Side-chain substitutions in a minibinder against an oxidoreductase subunit

The site on subunit C of the 2-oxoacid:acceptor oxidoreductase from Desulfofervidus auxilii posed a mixed chemical problem. A strand offered backbone groups for hydrogen bonding, while the helix beside it presented nonpolar and charged side chains close together. A 63-residue minibinder lay across both. All structures here were computed, and the effect of each substitution was inferred from the predicted interface rather than measured.

Target sequence: MKTKTIIAGFGGQGVLFLGDLIAYCAMKEGKYVTWVPSYGPESRGGTCNCQVIYADTPIGSPAIVHPDILIVFNVPSLYKFLPRLKNKGILFYDSFLIKEPSLRKDIKVIEVPAFQLSKMGNMVMMGAFIAVTKQIKLRTVYETLEEKLTGAKAKFIPINKEAIEQGIKYVEQKKEV

Starting binder sequence: MVKVVYTTKNIQILKFGDRYVYRLYSKGGVLIFMQSAPTYEEALKKAKEKKKVVLKNYKDFKF

Folding the sequences together gives this model.
């Protein structure tokens, strides 16, 4: 198993934290991992992205040409990365922040109003990600949050856990329709 | 259990089971890079090599 994910949005939307959380969780579950943020000049719009790979076997290159999964929180990132998403790949996008996008018909689309559901919309998207992929255990995510959010930041653990559960519930309820 | 087995200002090496992961940090403590390695020695070697590449391209440090 090998999963290649690109996550992109504006600065301040927790894009890099989401990717770090995914990679760290995958590591704790015994996967080989890479995590690479954008190093190049940022656009004047304040966009950012990261590339996350986890696999059962060693990873040769951290670079992603055709991701299996794309997670986006803004329009510029959607249209920048959508052409690179593999055939039958999975797109997660924030349907509160991105209205009526023009999408490819050869992909699976998971629309989640993540930042409408919680101030921690990146964690709502984490919940959607684990519910759809079933590749990372919820228990591992909660343990990792407790390891990463320490001291003064520990007060944010409950709101992050709540947001993750909202994302899980949203996806599970929507698949019945 | 994740154990920290090496720490400098810019490099952290984690051990989990029989696996190692290095994490490279900017001067401000921002995570720049994370990658698995099969041994402690390879993790440290790759971390130092990556740090040199990042420092050589100093504009990449502005993250």
């Amino acid at each position: 198993m090998k999963t290649k994910t690109i996550i992109a949005g504006f600065g301040g939307q927790g894009v890099l934290f989401l990717g770090d959380l995914i990679a760290y969780c995958a590591m704790k579950e015994g996967k080989y991992v890479t995590w690479v943020p954008s190093y190049g000049p940022e656009s004047r719009g304040g966009t950012c992205n990261c590339q996350v790979i986890y696999a059962d076997t060693p990873i040769g290159s951290p670079a992603i040409v055709h991701p299996d999964i794309l997670i986006v929180f803004n329009v510029p990132s959607l249209y920048k990365f959508l052409p690179r998403l593999k055939n039958k790949g999975i797109l997660f996008y924030d349907s509160f922040l991105i209205k009526e996008p023009s999408l490819r018909k050869d992909i699976k689309v998971i629309e989640v109003p993540a930042f409408q559901l919680s101030k921690m919309g990146n964690m709502v998207m984490m919940g959607a990600f684990i519910a759809v992929t079933k590749q990372i255990k919820l228990r591992t995510v909660y343990e990792t949050l407790e390891e990463k959010l320490t001291g003064a930041k520990a007060k944010f653990i409950p709101i992050n856990k709540e947001a993750i559960e909202q994302g899980i519930k949203y996806v599970e309820q929507k698949k019945e329709v | 259990m994740v154990k920290v087995v090496y720490t400098t200002k810019n490099i952290q090496i984690l051990k989990f089971g029989d696996r190692y992961v290095y994490r490279l940090y900017s001067k401000g403590g921002v995570l720049i890079f994370m990658q698995s390695a099969p041994t402690y020695e390879e993790a440290l070697k790759k971390a130092k090599e990556k740090k040199k590449v990042v420092l050589k391209n100093y504009k990449d440090f502005k993250f």

In the starting model, the binder's fourth strand paired with the target strand, with backbone hydrogen bonds from binder Met34 and Ser36 to target Trp35 and Val33, respectively. Binder Val2, Leu14, Val21 and Met34 gathered around Met27 on the target helix. Each variant carried one substitution in the running best, which at first was this starting design.

Our model suggested that Phe33Leu hindered recognition of the target. Binder Phe33, on the fourth strand, had rested against target Val36 and Pro62, and with leucine the binder could not be placed with confidence. The smaller side chain may have covered this surface less well, though no reliable structure was available to confirm that.

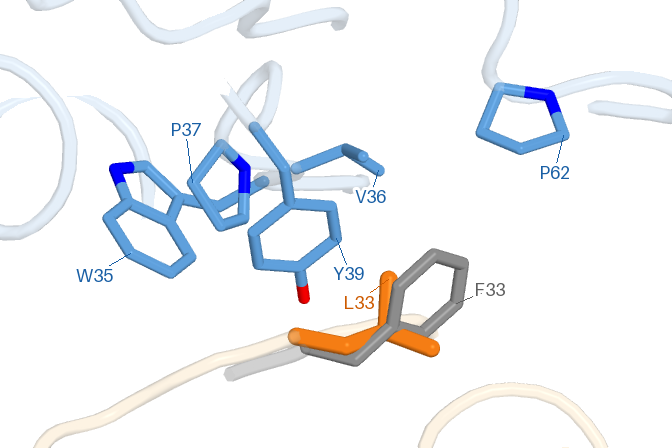
Phe33Leu near target Val36 and Pro62, with the old side chain in gray, the new one in orange and target residues in blue. Throughout, dashed lines are the polar contacts of just the one model drawn; the text counts only contacts that most of the models share.

The Arg19Ser variant's predicted binding paralleled that of the running best. On the binder's third strand, Arg19 had hydrogen-bonded to the backbone of target Gly30 and leaned on target Tyr32, whereas serine made no lasting contact. Binder Met34 also shifted from target Tyr24 and Met27 toward Trp35, and binder Val21 reached target Val33. The arginine's contacts seemed dispensable, but with nothing gained overall, Arg19 stayed.

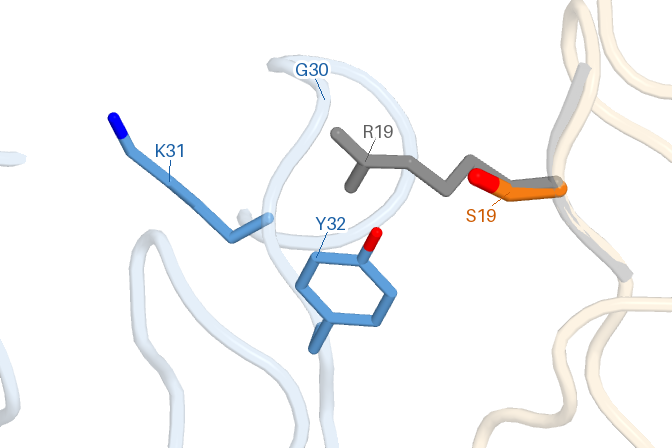
Arg19Ser beside target Gly30, Lys31 and Tyr32.

Arg23Leu: a worse binder, by prediction. Binder Arg23, also on the third strand, had formed a salt bridge with target Asp20 and lain against target Tyr24, despite the nearby positive charge of target Lys148. The leucine variant had no dependable bound arrangement, plausibly because a hydrocarbon side chain cannot pair with the aspartate.

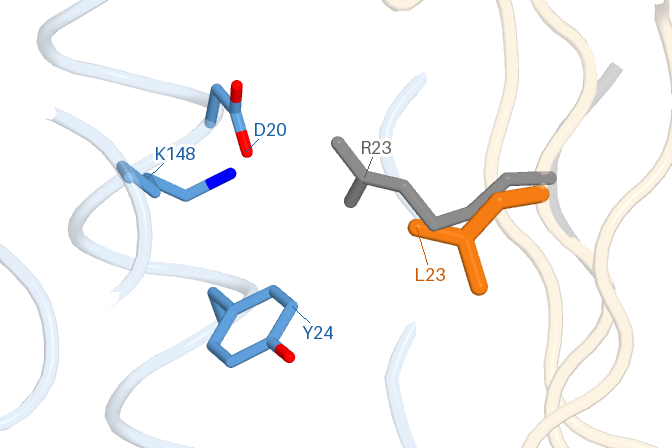
Arg23Leu with target Asp20, Tyr24 and Lys148.

The computed affinity of the Leu31Phe variant, set against the running best, came out behind. Leu31, in a binder loop, had nestled against target Asp20 and Trp35. With phenylalanine the binder's placement became uncertain, so a poor fit of the larger, rigid ring remained only a possible explanation.

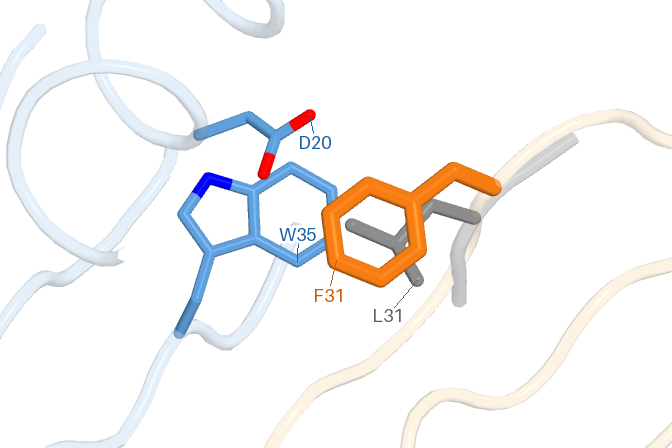
Leu31Phe next to target Asp20 and Trp35.

Put simply, Val2His was predicted to make this binder stick less tightly. Val2, in the loop at the binder's amino terminus, had touched target Tyr24, Met27 and Lys28. Histidine yielded no trustworthy model of the complex. A compact nonpolar side chain may have suited this helix face better than a larger, polar ring.

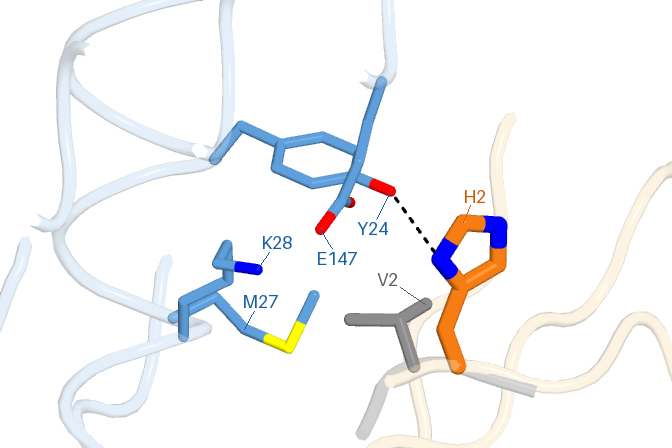
Val2His among target Tyr24, Met27, Lys28 and Glu147.

Our model suggested that Ser36Lys severely hindered recognition of the target. Binder Ser36 had sat against target Tyr32 and hydrogen-bonded to the backbone of target Val33 through both its own backbone and its hydroxyl. No convincing complex emerged with lysine. The long, charged side chain lacked that hydroxyl and may also have crowded the paired strands.

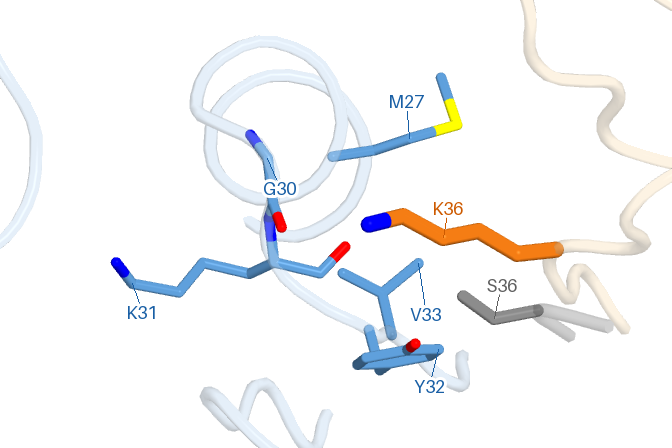
Ser36Lys near target Met27, Tyr32 and Val33.

The Phe33Arg variant's modelled binding far outperformed that of the running best. Arginine kept the contact with target Val36 and gave up the one with target Pro62. Elsewhere, binder Val21 gained contact with target Val33, and binder Tyr58 with target Tyr39. No salt bridge appeared at position 33, so the local contacts did not explain so large a gain. Perhaps arginine's long stem supplied packing that leucine could not, while its charged tip stayed in water. Arg33 was carried forward.

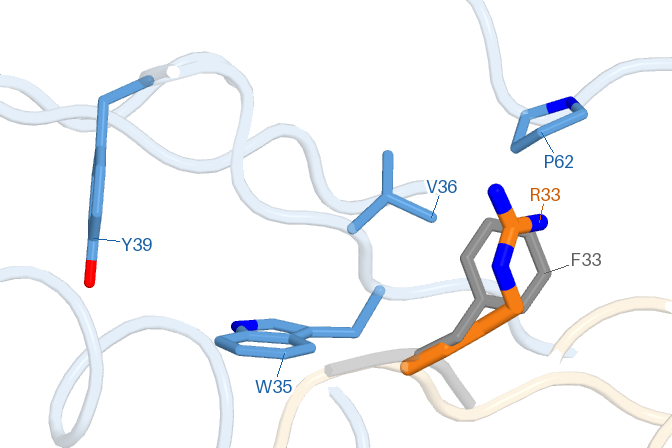
Phe33Arg with target Trp35, Val36, Tyr39 and Pro62.

Asn57Glu: no real change in predicted binding. At this position on the binder's helix, neither residue held a steady contact with the target, so the added negative charge presumably had little to act on. Asn57 was retained.

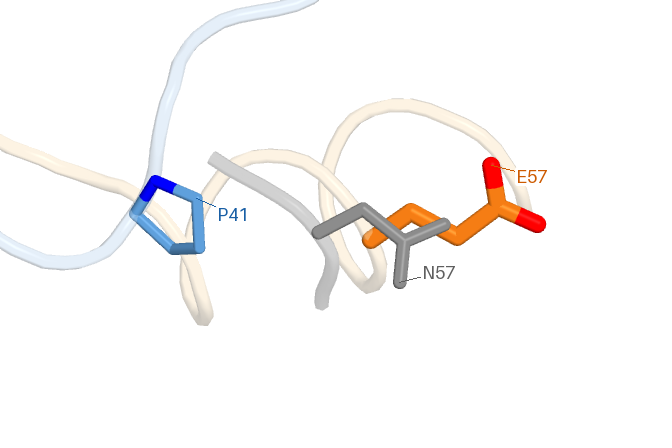
Asn57Glu, shown with target Pro41.

The expected affinity of the Arg23Gln variant came out far behind that of the running best. The salt bridge to target Asp20 disappeared, and glutamine only grazed target Tyr24. Binder Val21 and Met34 also lost contact with target Val33. Any relief from removing a positive charge near target Lys148 was apparently too small to offset these losses.

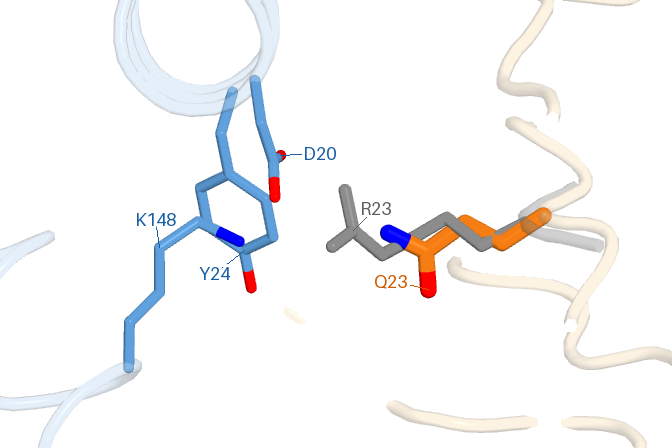
Arg23Gln alongside target Asp20, Tyr24 and Lys148.

Put simply, Val2Trp made the modelled binder stick much less tightly. In the running best, binder Val2 touched target Met27 and Lys28. Tryptophan reached these and target Tyr24 as well, but binder Leu14 lost its hold on Tyr24 and Met27. The bulky ring seemed to win its contact at a neighbor's expense, which, together with the histidine result, pointed to limited room here.

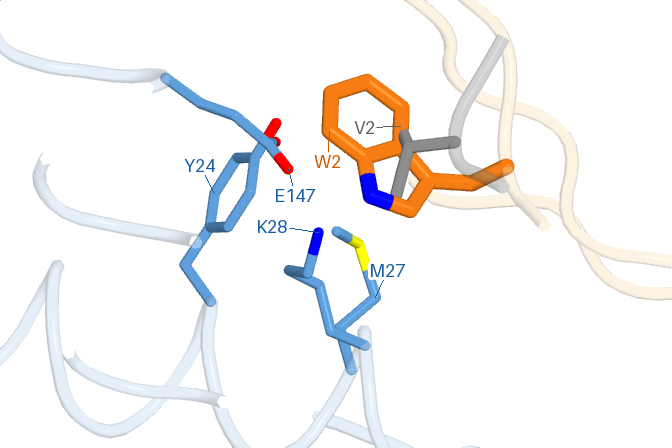
Val2Trp with target Tyr24, Met27, Lys28 and Glu147.

Our model suggested that Arg23Lys greatly hindered recognition of the target. Lysine kept a positive charge near target Lys148 but reproduced neither arginine's salt bridge to target Asp20 nor its packing against target Tyr24. Binder Met34 traded target Tyr24 and Met27 for Trp35, and binder Val21 left target Val33. Charge alone therefore seemed insufficient. The position probably depended on arginine's reach and its flat guanidinium group, which leucine, glutamine and lysine all lack.

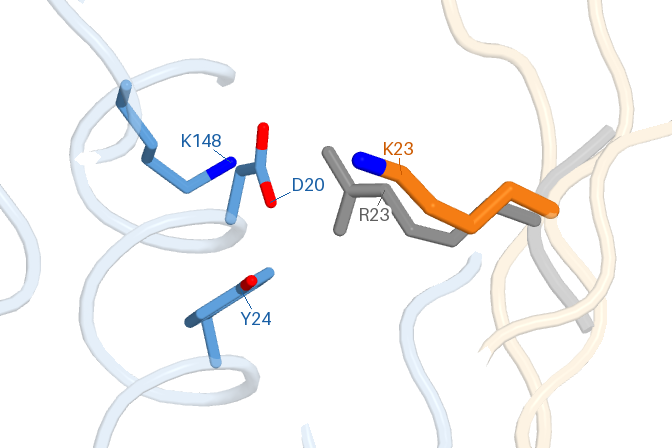
Arg23Lys near target Asp20, Tyr24 and Lys148.

The Phe16Asn variant outperformed the running best in predicted binding. On the binder's second strand, Phe16 had lain against target Lys28. Asparagine instead hydrogen-bonded to the backbone of target Met27 and Lys28. Carbonyl groups at the end of a helix often lack partners, and a short amide can donate hydrogen bonds to them, which likely accounted for the gain. Asn16 joined Arg33 in the running best.

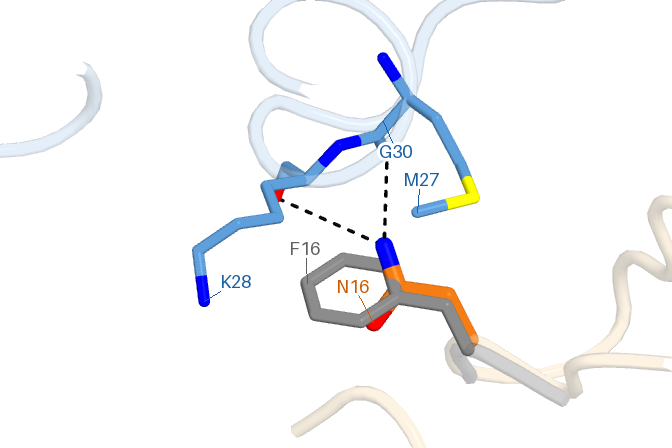
Phe16Asn beside target Met27, Lys28 and Gly30.

Ala37Phe: a worse binder in the calculation. Ala37, on the binder's fourth strand, had made no consistent target contact, and phenylalanine merely brushed target Tyr32. Target Val33 gained packing from binder Ser36 but lost it from binder Val21. These small shifts did not clearly explain the decline.

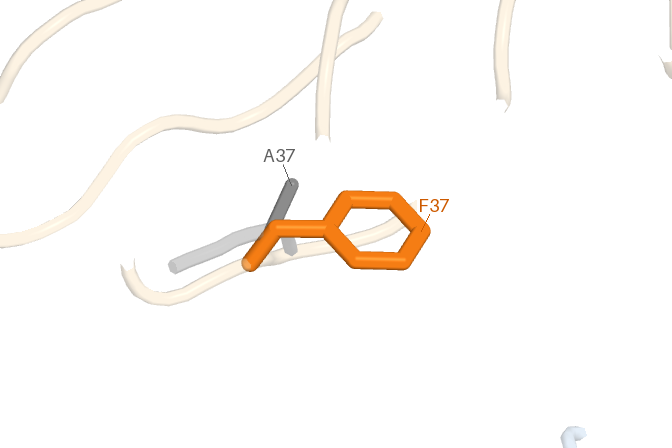
Ala37Phe, with no target residue close enough to be drawn.

The predicted affinity of the Gly28Asp variant, set against the running best, came out about even. Neither glycine nor aspartate engaged the target from this binder loop, which probably lay too far from the interface to matter. The binder kept Gly28.

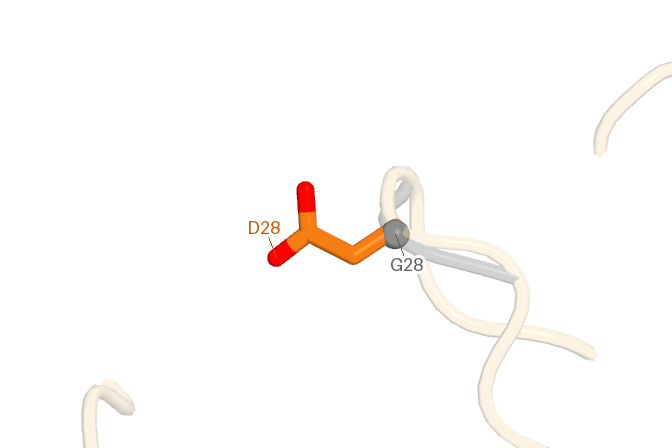
Gly28Asp, with no target residue near enough to appear.

Put simply, Arg33Gln was expected to make this binder stick less tightly. Both side chains lay against target Val36, so the contacts offered no explanation. Arginine had now fared better here than aromatic, aliphatic and neutral polar residues, suggesting that its length, its charge or both mattered.

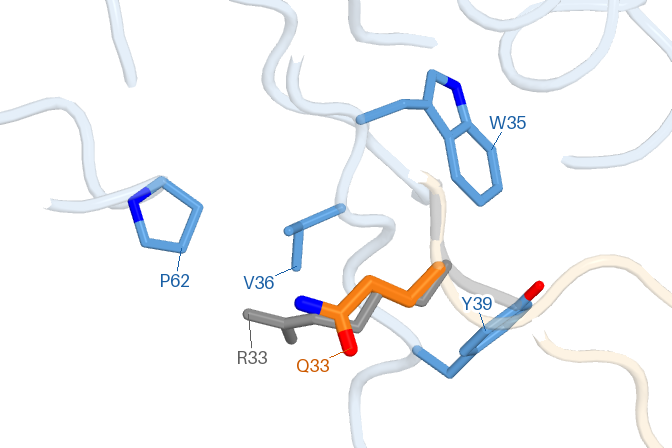
Arg33Gln among target Trp35, Val36, Tyr39 and Pro62.

Our model suggested that Ile32Val left recognition of the target essentially unchanged. In the running best, Ile32 on the binder's fourth strand hydrogen-bonded through its backbone to target Tyr39. Valine instead made only glancing contact with target Trp35 and Pro37. Either branched side chain appeared acceptable, and Ile32 remained.

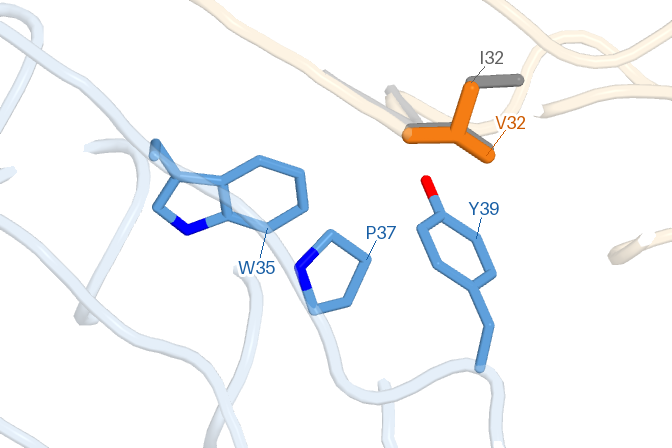
Ile32Val next to target Trp35, Pro37 and Tyr39.

The best design overall carried Phe33Arg and Phe16Asn. Its interface was modelled with confidence, and its predicted binding was far better than that of the starting design.

Final binder sequence: MVKVVYTTKNIQILKNGDRYVYRLYSKGGVLIRMQSAPTYEEALKKAKEKKKVVLKNYKDFKF

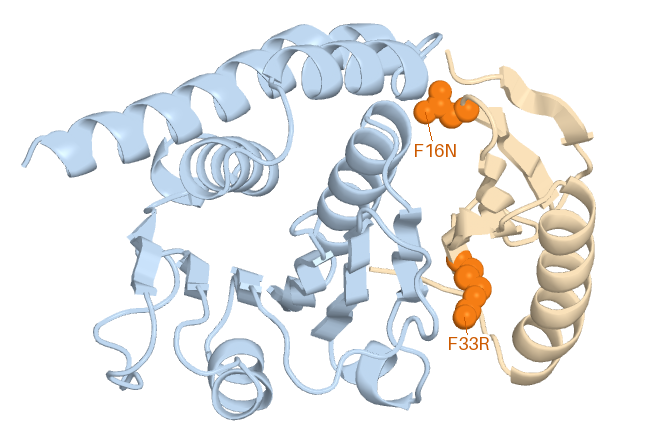
The whole final complex, with the target in pale blue, the binder in pale orange and the side chains changed by Phe16Asn and Phe33Arg as orange spheres.

Along the target strand, the predictions favored a binder that paired its backbone through Met34 and Ser36, with serine's small hydroxyl reaching the backbone of target Val33 and arginine at binder position 33 lying over target Val36. Along the target helix, they favored binder Arg23 against target Asp20 and Tyr24, and a short hydrogen-bond donor, binder Asn16, at the helix end. Nonpolar binder residues Val2, Leu14, Val21 and Met34 surrounded target Met27, though only Val2 among them was varied, and binder Leu31 fitted against target Asp20 and Trp35. Binder positions 19, 28, 32 and 57 tolerated the substitutions tried, without benefit. The predictions argued against bulky rings at binder positions 2, 31 and 37, against lysine at 36, and against replacing Arg33 or Arg23, for the latter of which even lysine was a poor substitute.